User: A loop phenylalanine sits among the leucines and isoleucines of this site, on a helix-turn-helix protein from Rhodobacterales. What suits a minibinder here?

Target: MASFDFKLFRENLLSHMKAKGLKPAQLSKMAGLNPRAVKDIEEERIKNPRIQTVLALEAAMELPFGKLLGKSIDEIDSELLSLLGELDEATQKQLLMTLQSLSSNRTHSL

Starting binder: SESARNARRAVEILADPSLSEAEKNRKALEILDRDDNAALMFEVYYGQQSIVAEGGEEGRREALRLLREFKEKQQ

Co-folded model of the target and the binder:
Amino acid sequence: MASFDFKLFRENLLSHMKAKGLKPAQLSKMAGLNPRAVKDIEEERIKNPRIQTVLALEAAMELPFGKLLGKSIDEIDSELLSLLGELDEATQKQLLMTLQSLSSNRTHSL
Amino acid sequence: SESARNARRAVEILADPSLSEAEKNRKALEILDRDDNAALMFEVYYGQQSIVAEGGEEGRREALRLLREFKEKQQ
């Protein structure tokens, strides 16, 4: 993710996991992820997980959205979301392709 | 666009006060796991929100600049 604070995410993940008495492989399984997903985050082998991974970990630990990211849902800017939605389908696809290219470069660099 | 609607629906679910926090995350994940383009749109939206929160006025100018670029392209 752009603007992702990996250190904060990792610290929050490990803290909540420890508080619930969960091991890395156990949490990965509960979240429907590959067996090493959480361990790879702990070892800093993965520093920019996909948003689906973050949501899955939050869901598995029954945390509110954004808890692992240090953010709350009240920070959703509906005006910005509305403006993004004004793009037609072709432009939205181009935006997605541009952003997927940027995300792939970040993922590749990690 | 279907992916745009799915991304908006995921945001609406996360803001729905009638749902428990566990229900919010599960329902949003169900949408985003099935639609990678919607998940990317959601990720971009959330990343821009983080930039706005961290960058203040400059961050918001950058978000608006990107939107204007893409809107001009669809003309």

Advisor: Each variant is compared with the incumbent, the best design so far. Structures and binding verdicts alike are predictions from modelled interfaces, not measurements.

User: What do the binder mutations R8F, M41N and Y46V do?

Advisor: Arg8 in helix 1 grazes the target's Leu81, while Met41 and Tyr46 in helix 3 meet its Gln92 and Phe65. The set is predicted to be neutral and is not kept. Asn41 hydrogen-bonds to Gln92 and Val46 retains Phe65, but binder Gln49 loses a hydrogen bond, so gains and losses may cancel.

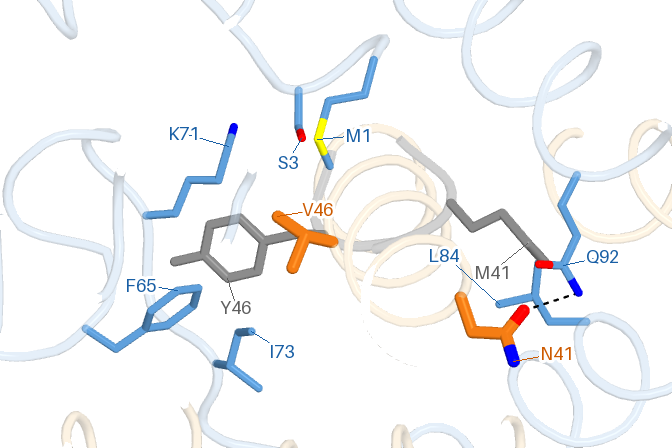
Y46V and M41N, old side chains gray and new orange, with target Phe65, Lys71 and Gln92 in blue. Here and below, any dashes link polar atoms that lie close in one sampled model; some don't hold up in repeat predictions, and the text doesn't count them.

User: And E43L, V44S, R60L and K71M?

Advisor: Glu43 and Val44 in helix 3 touch target Ile51 and Leu99; Arg60 and Lys71 in helix 4 pair with target Asp77, Glu79 and Glu86. This variant scores far below the incumbent, with no reliable placement. Removing salt bridges and a hydrophobic contact together may explain that.

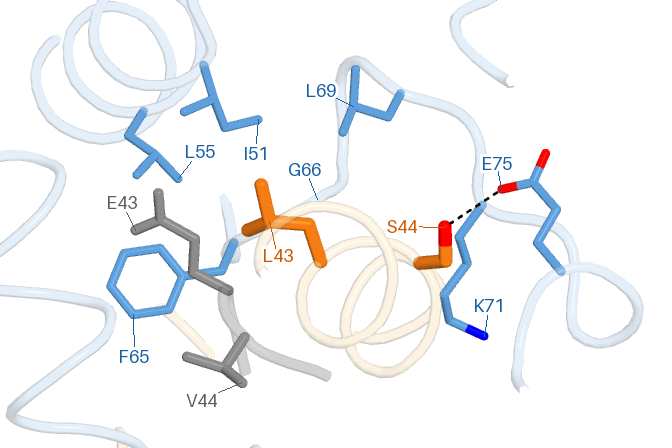
E43L and V44S, with target Ile51, Leu55 and Phe65.

User: What about Y46W, R60K and F70V?

Advisor: Tyr46 meets target Phe65, Arg60 bridges two acids, and Phe70 in helix 4 lies against target Thr91, Gln94, Leu95 and Thr98. The trio is predicted to diminish binding. Trp46 reaches more of the target's loop, but Lys60 and Val70 nearly lose contact, which probably costs more.

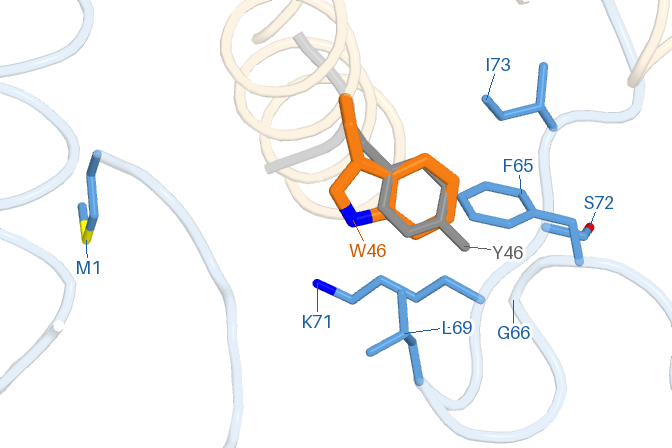
Y46W, with target Phe65, Leu69 and Ile73.

User: N37I alone?

Advisor: Asn37 in helix 3 rests on target Leu96. The mutation is predicted to be very harmful. No dependable pose emerges to explain why, though a beta-branched side chain may fit this spot poorly.

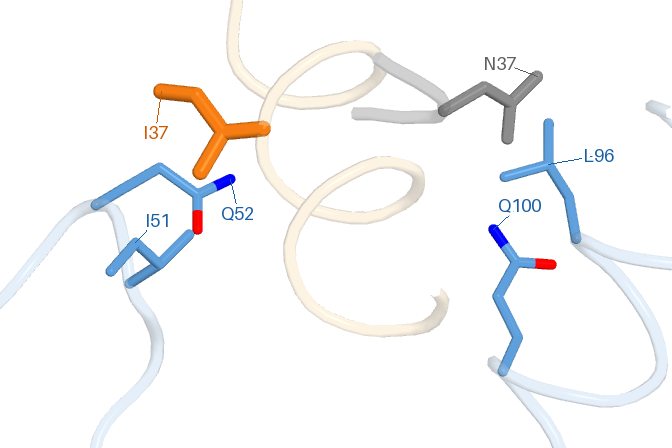
N37I laid onto the earlier pose, with target Gln52 and Leu96.

User: How does L29K fare?

Advisor: Leu29 in helix 2 contacts target Gln52, Leu55 and Ala56. The variant scores above the incumbent and replaces it. Lysine keeps those contacts, plausibly through its hydrocarbon stem while its charge stays solvated. Binder Glu43 also gains a salt bridge to target Arg50.

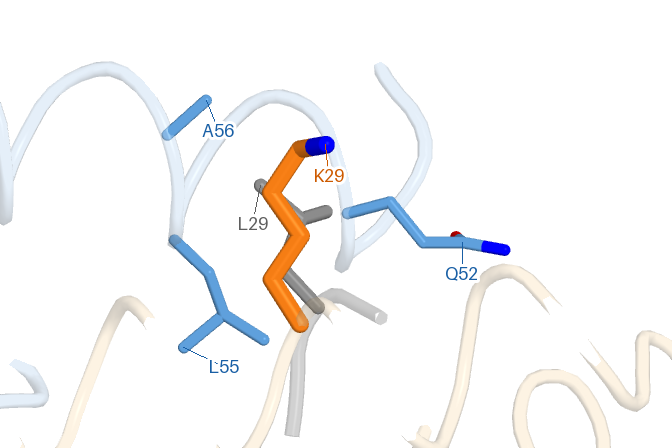
L29K, with target Gln52, Leu55 and Ala56.

User: What of R8L, R60M, L67I and F70W?

Advisor: Arg8 touches target Leu81. Along helix 4, Arg60 pairs with target Asp77, Leu67 nestles among leucines, and Phe70 meets target Thr91, Gln94 and Leu95. The combination is predicted to be strongly deleterious and has no credible pose. Lost charge pairing and reshaped packing are both possible causes.

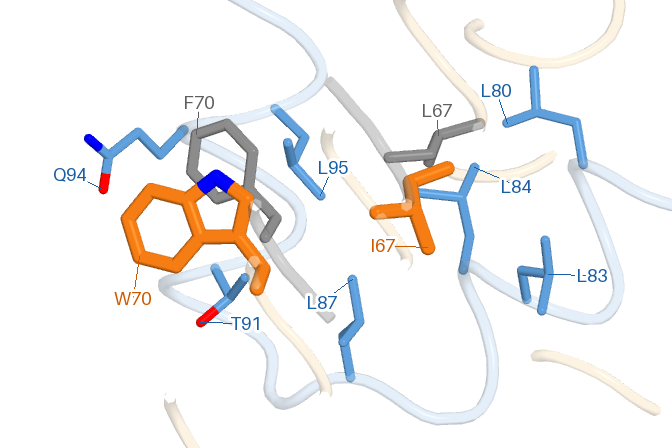
L67I and F70W, with target Leu80, Leu84 and Leu95.

User: And Y46D?

Advisor: Tyr46 now lies against target Phe65, Leu69 and Lys71, hydrogen-bonding to the lysine's backbone. Aspartate scores far below it. A salt bridge to that lysine forms, but apparently cannot replace hydrophobic contact with the loop, and binder Glu43 loses target Arg50.

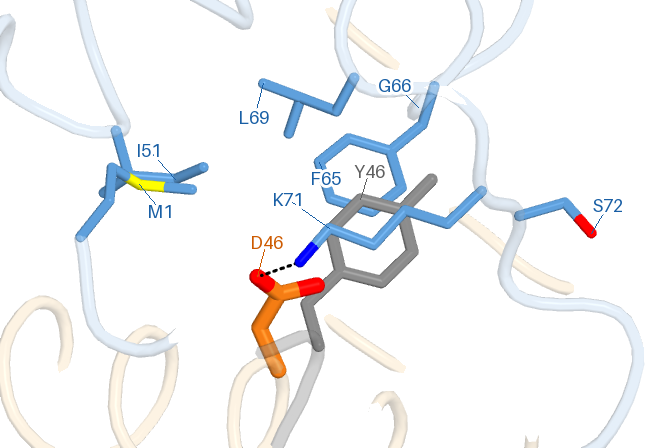
Y46D, with target Phe65, Leu69 and Lys71.

User: What happens with L14Y, A39N, L66I and Q74N?

Advisor: Leu14 in helix 1 contacts target Phe65 and Ile73, Ala39 and Leu66 make glancing contacts, and Gln74 in helix 4 hydrogen-bonds to the target's backbone at Glu86 and Asp88. The set is predicted to diminish binding sharply. Its placement is uncertain, so crowding by tyrosine and asparagine's shorter reach are only guesses.

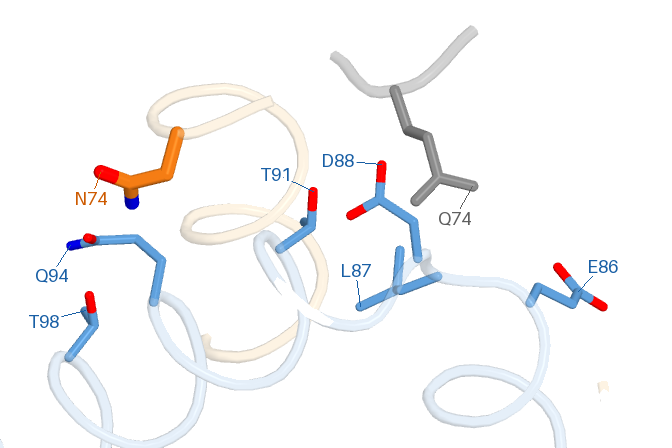
Q74N laid onto the earlier pose, with target Glu86, Leu87 and Asp88.

User: E21L, Y46I, Q48V and S50L?

Advisor: Glu21 in helix 2 touches target Pro64. In helix 3, Gln48 meets target Leu80, while Tyr46 and Ser50 hydrogen-bond to target Lys71. This variant scores below the incumbent. All the replacements still make contact, but their side chains cannot form those hydrogen bonds, a likely cost.

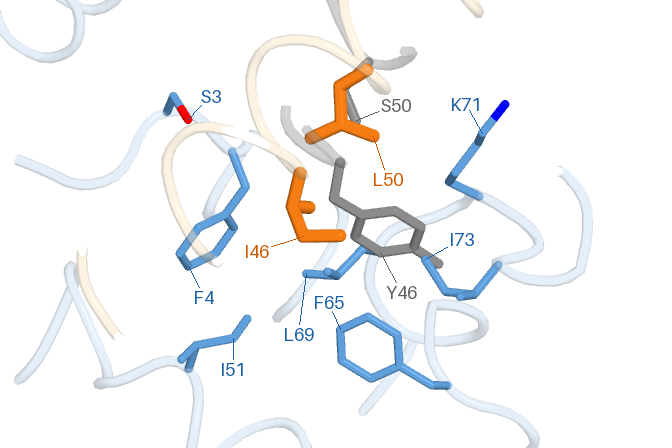
Y46I and S50L, with target Phe65, Lys71 and Ile73.

User: How about N25S, N37M, Q48M and Q49A?

Advisor: Asn25 in helix 2 and Gln49 in helix 3 hydrogen-bond to the target's backbone at Leu63 and Glu75; Asn37 skims its Glu89 and Gln48 meets its Leu80. Together the mutations are predicted to be harmful. The methionines add packing, but both hydrogen bonds and the bridge to target Arg50 disappear, perhaps outweighing it.

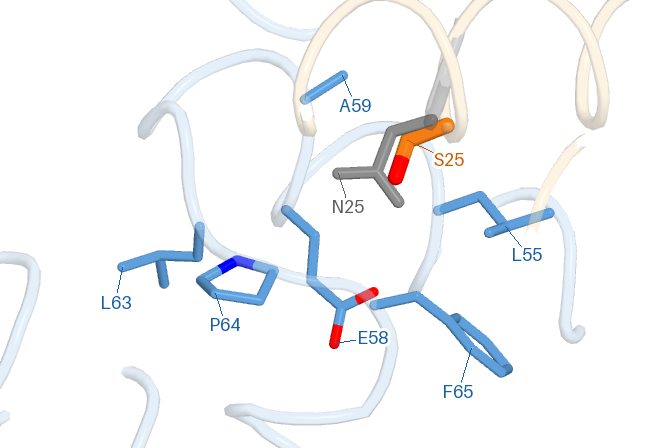
N25S, with target Leu55, Ala59 and Leu63.

User: And V11L, E21D and N25S?

Advisor: Val11 in helix 1 touches target Ile73, Glu21 meets target Pro64, and Asn25 bonds to the backbone of target Leu63. The trio is predicted to boost binding and is carried forward. Leu11 additionally reaches target Leu81, Asp21 keeps Pro64, and Ser25 largely withdraws. Leucine's reach may help, but no mutation is isolated.

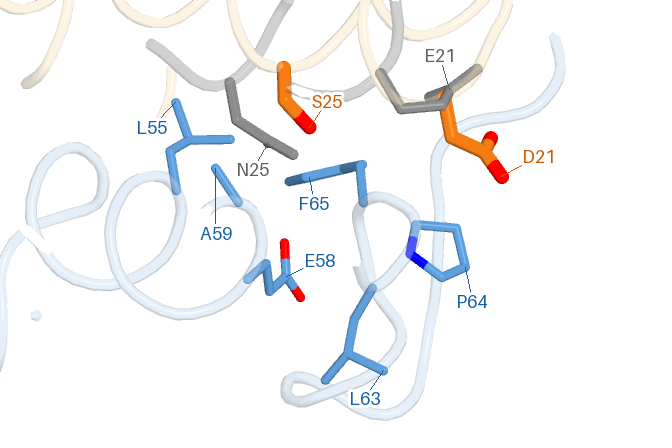
N25S and E21D, with target Ala59, Leu63 and Pro64.

User: What do L11I, E12R, V44I and L64I do?

Advisor: Leu11 contacts the target's Ile73 and Leu81, and neighbouring Glu12 brushes its Ile76. Val44 sits among its Leu84, Gln92, Leu95 and Leu96, and Leu64 in helix 4 meets its Glu79 and Leu80. The set is predicted to be deleterious. Ile11 and Ile44 keep their partners and Arg12 settles on Ile76, but binder Ile64 and Gln48 leave Leu80, possibly loosening that patch.

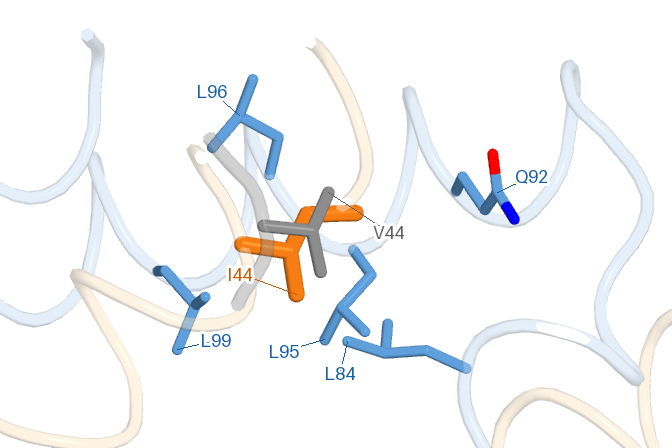
V44I, with target Leu84, Gln92, Leu95 and Leu96.

User: A15L by itself?

Advisor: Ala15 in helix 1 rests against target Ile76. Leucine scores far below it. The new side chain meets target Ile73 instead and the whole binder shifts, suggesting there is little room here.

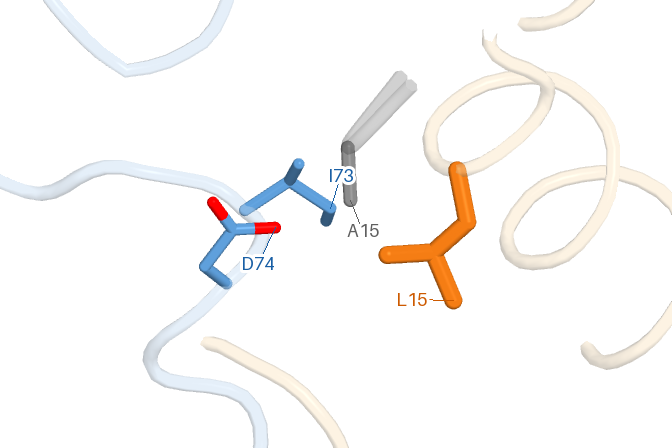
A15L, with the old binder laid onto the new pose, and target Ile73 and Asp74.

User: What about Y46L?

Advisor: Tyr46 spans target Phe65, Leu69, Lys71 and Ile73. The mutation is predicted to be harmful. Leucine touches only target Met1 and Ile73 and lacks the backbone hydrogen bond. Losing Phe65 may matter, since valine keeps it in the earlier neutral combination, although keeping it does not rescue the tryptophan or isoleucine combinations.

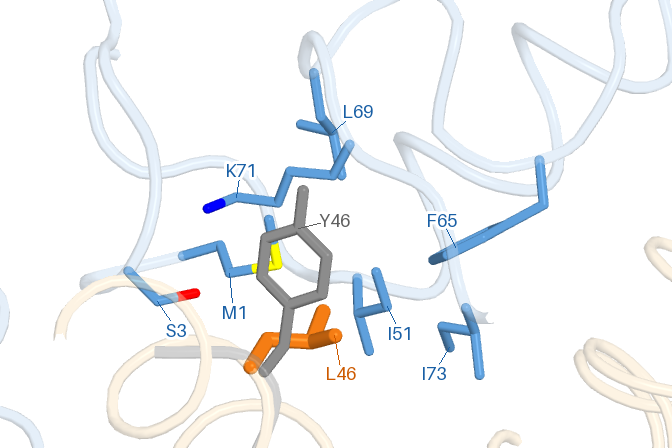
Y46L, with target Met1, Phe65 and Ile73.

User: And L14P?

Advisor: Leu14 leans on target Phe65. Proline is predicted to diminish binding greatly. That contact survives, so the cause may lie in the backbone: proline lacks an amide hydrogen and could distort helix 1.

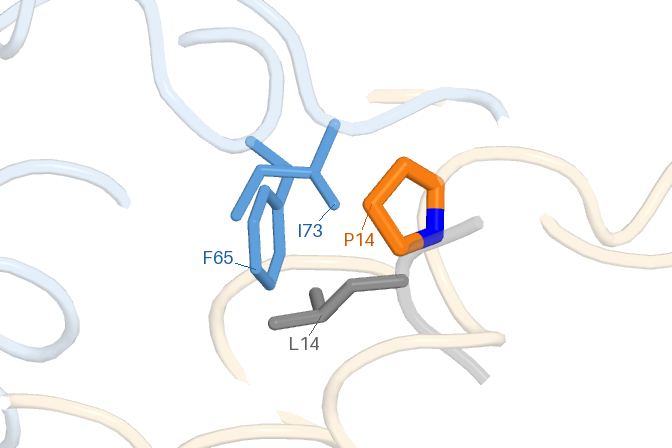
L14P, with target Phe65 and Ile73.

User: How do N37Y, V44M, Q49Y and R60H fare?

Advisor: Asn37 and Gln49 make only light contact, Val44 sits among target leucines, and Arg60 bridges target Asp77 and Glu79. The variant scores far below the incumbent. The binder moves, Met44 hardly engages, and His60 has a hydrogen bond in place of the salt bridges. Added bulk along helix 3 may force the shift.

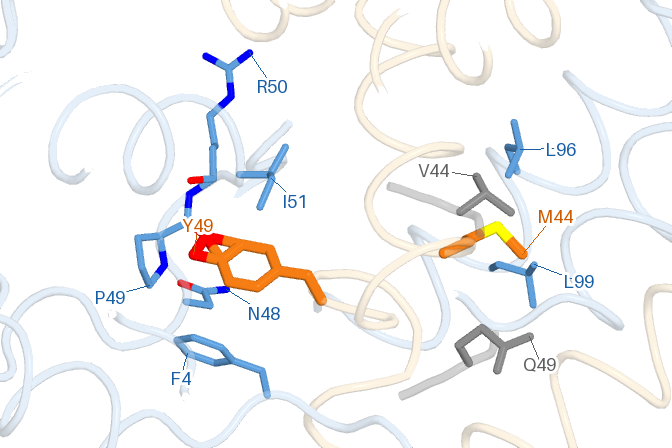
V44M and Q49Y, with target Phe4, Pro49 and Leu99.

User: D21E?

Advisor: Asp21 touches target Pro64. Restoring glutamate is predicted to be harmless but no better, so aspartate stays. The contact persists, suggesting that either acid serves and that E21D contributes little to the earlier gain.

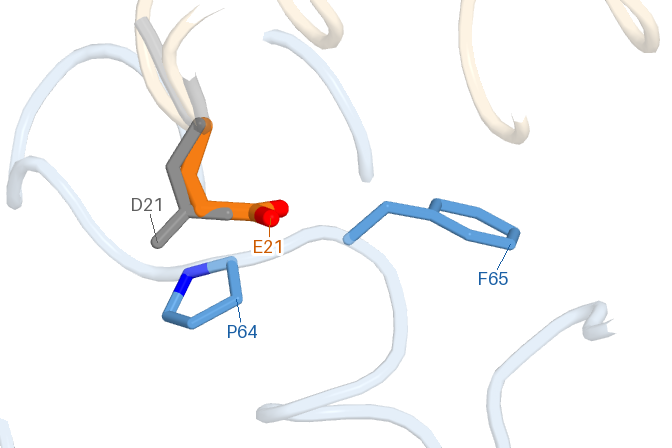
D21E, with target Pro64 and Phe65.

User: What about A7V, N37M, V52I and G55H?

Advisor: Ala7 in helix 1 and Gly55 in helix 3 have no consistent partner. Asn37 skims target Glu89, and Val52 grazes target Leu99 and Leu102. The set is predicted to be beneficial and is kept. Val7 reaches target Leu81 and Met37 lies along target Glu89 and Gln92, while Ile52 and His55 contact little or nothing. The added packing plausibly helps, though the credit cannot be divided.

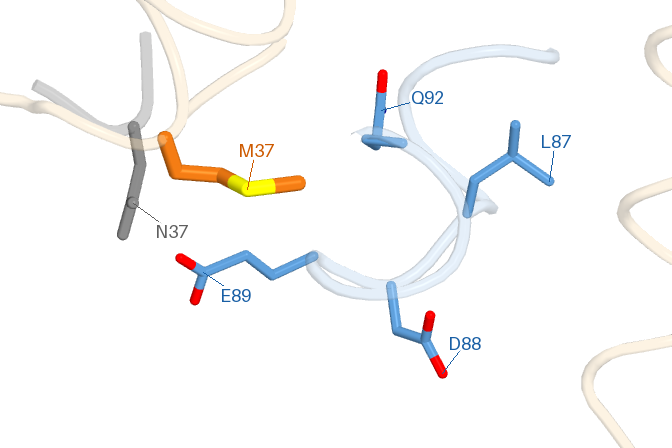
N37M, with target Glu89 and Gln92.

User: Which design is best overall?

Advisor: This incumbent, carrying A7V, V11L, E21D, N25S, L29K, N37M, V52I and G55H. It scores far above the start, with a confidently predicted interface.

Final binder: SESARNVRRALEILADPSLSDAEKSRKAKEILDRDDMAALMFEVYYGQQSIIAEHGEEGRREALRLLREFKEKQQ

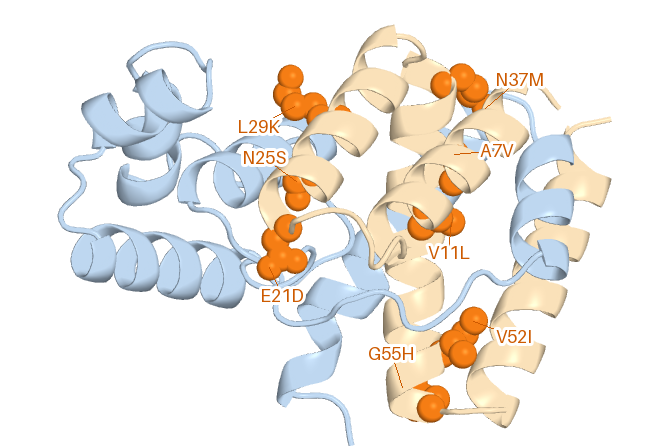
The final complex, target pale blue and binder pale orange, with side chains that differ from the start as orange spheres.

User: What does this target want from a binder?

Advisor: The predictions favor a hydrophobic centre with polar anchors. Binder Leu14, Phe42 and Tyr46 gather around target Phe65, with tyrosine supplying both a broad ring and a hydrogen bond to the backbone. Binder Val44, Tyr45, Leu67 and Phe70 cover the leucine-rich helices, though their individual contributions are untested.

Around that centre, the favored designs pair binder Glu43 with target Arg50, set binder Arg60 and Lys71 against target acids, and reach the target's backbone with Gln74. Lysine suits binder position 29, and either acid suits 21.

The predictions disfavor proline at binder position 14, bulk at 15, and aspartate or leucine at 46. Isoleucine at 37 fares badly, whereas unbranched methionine there is part of the best design. Every variant replacing Arg60 also scores lower, though always alongside other mutations.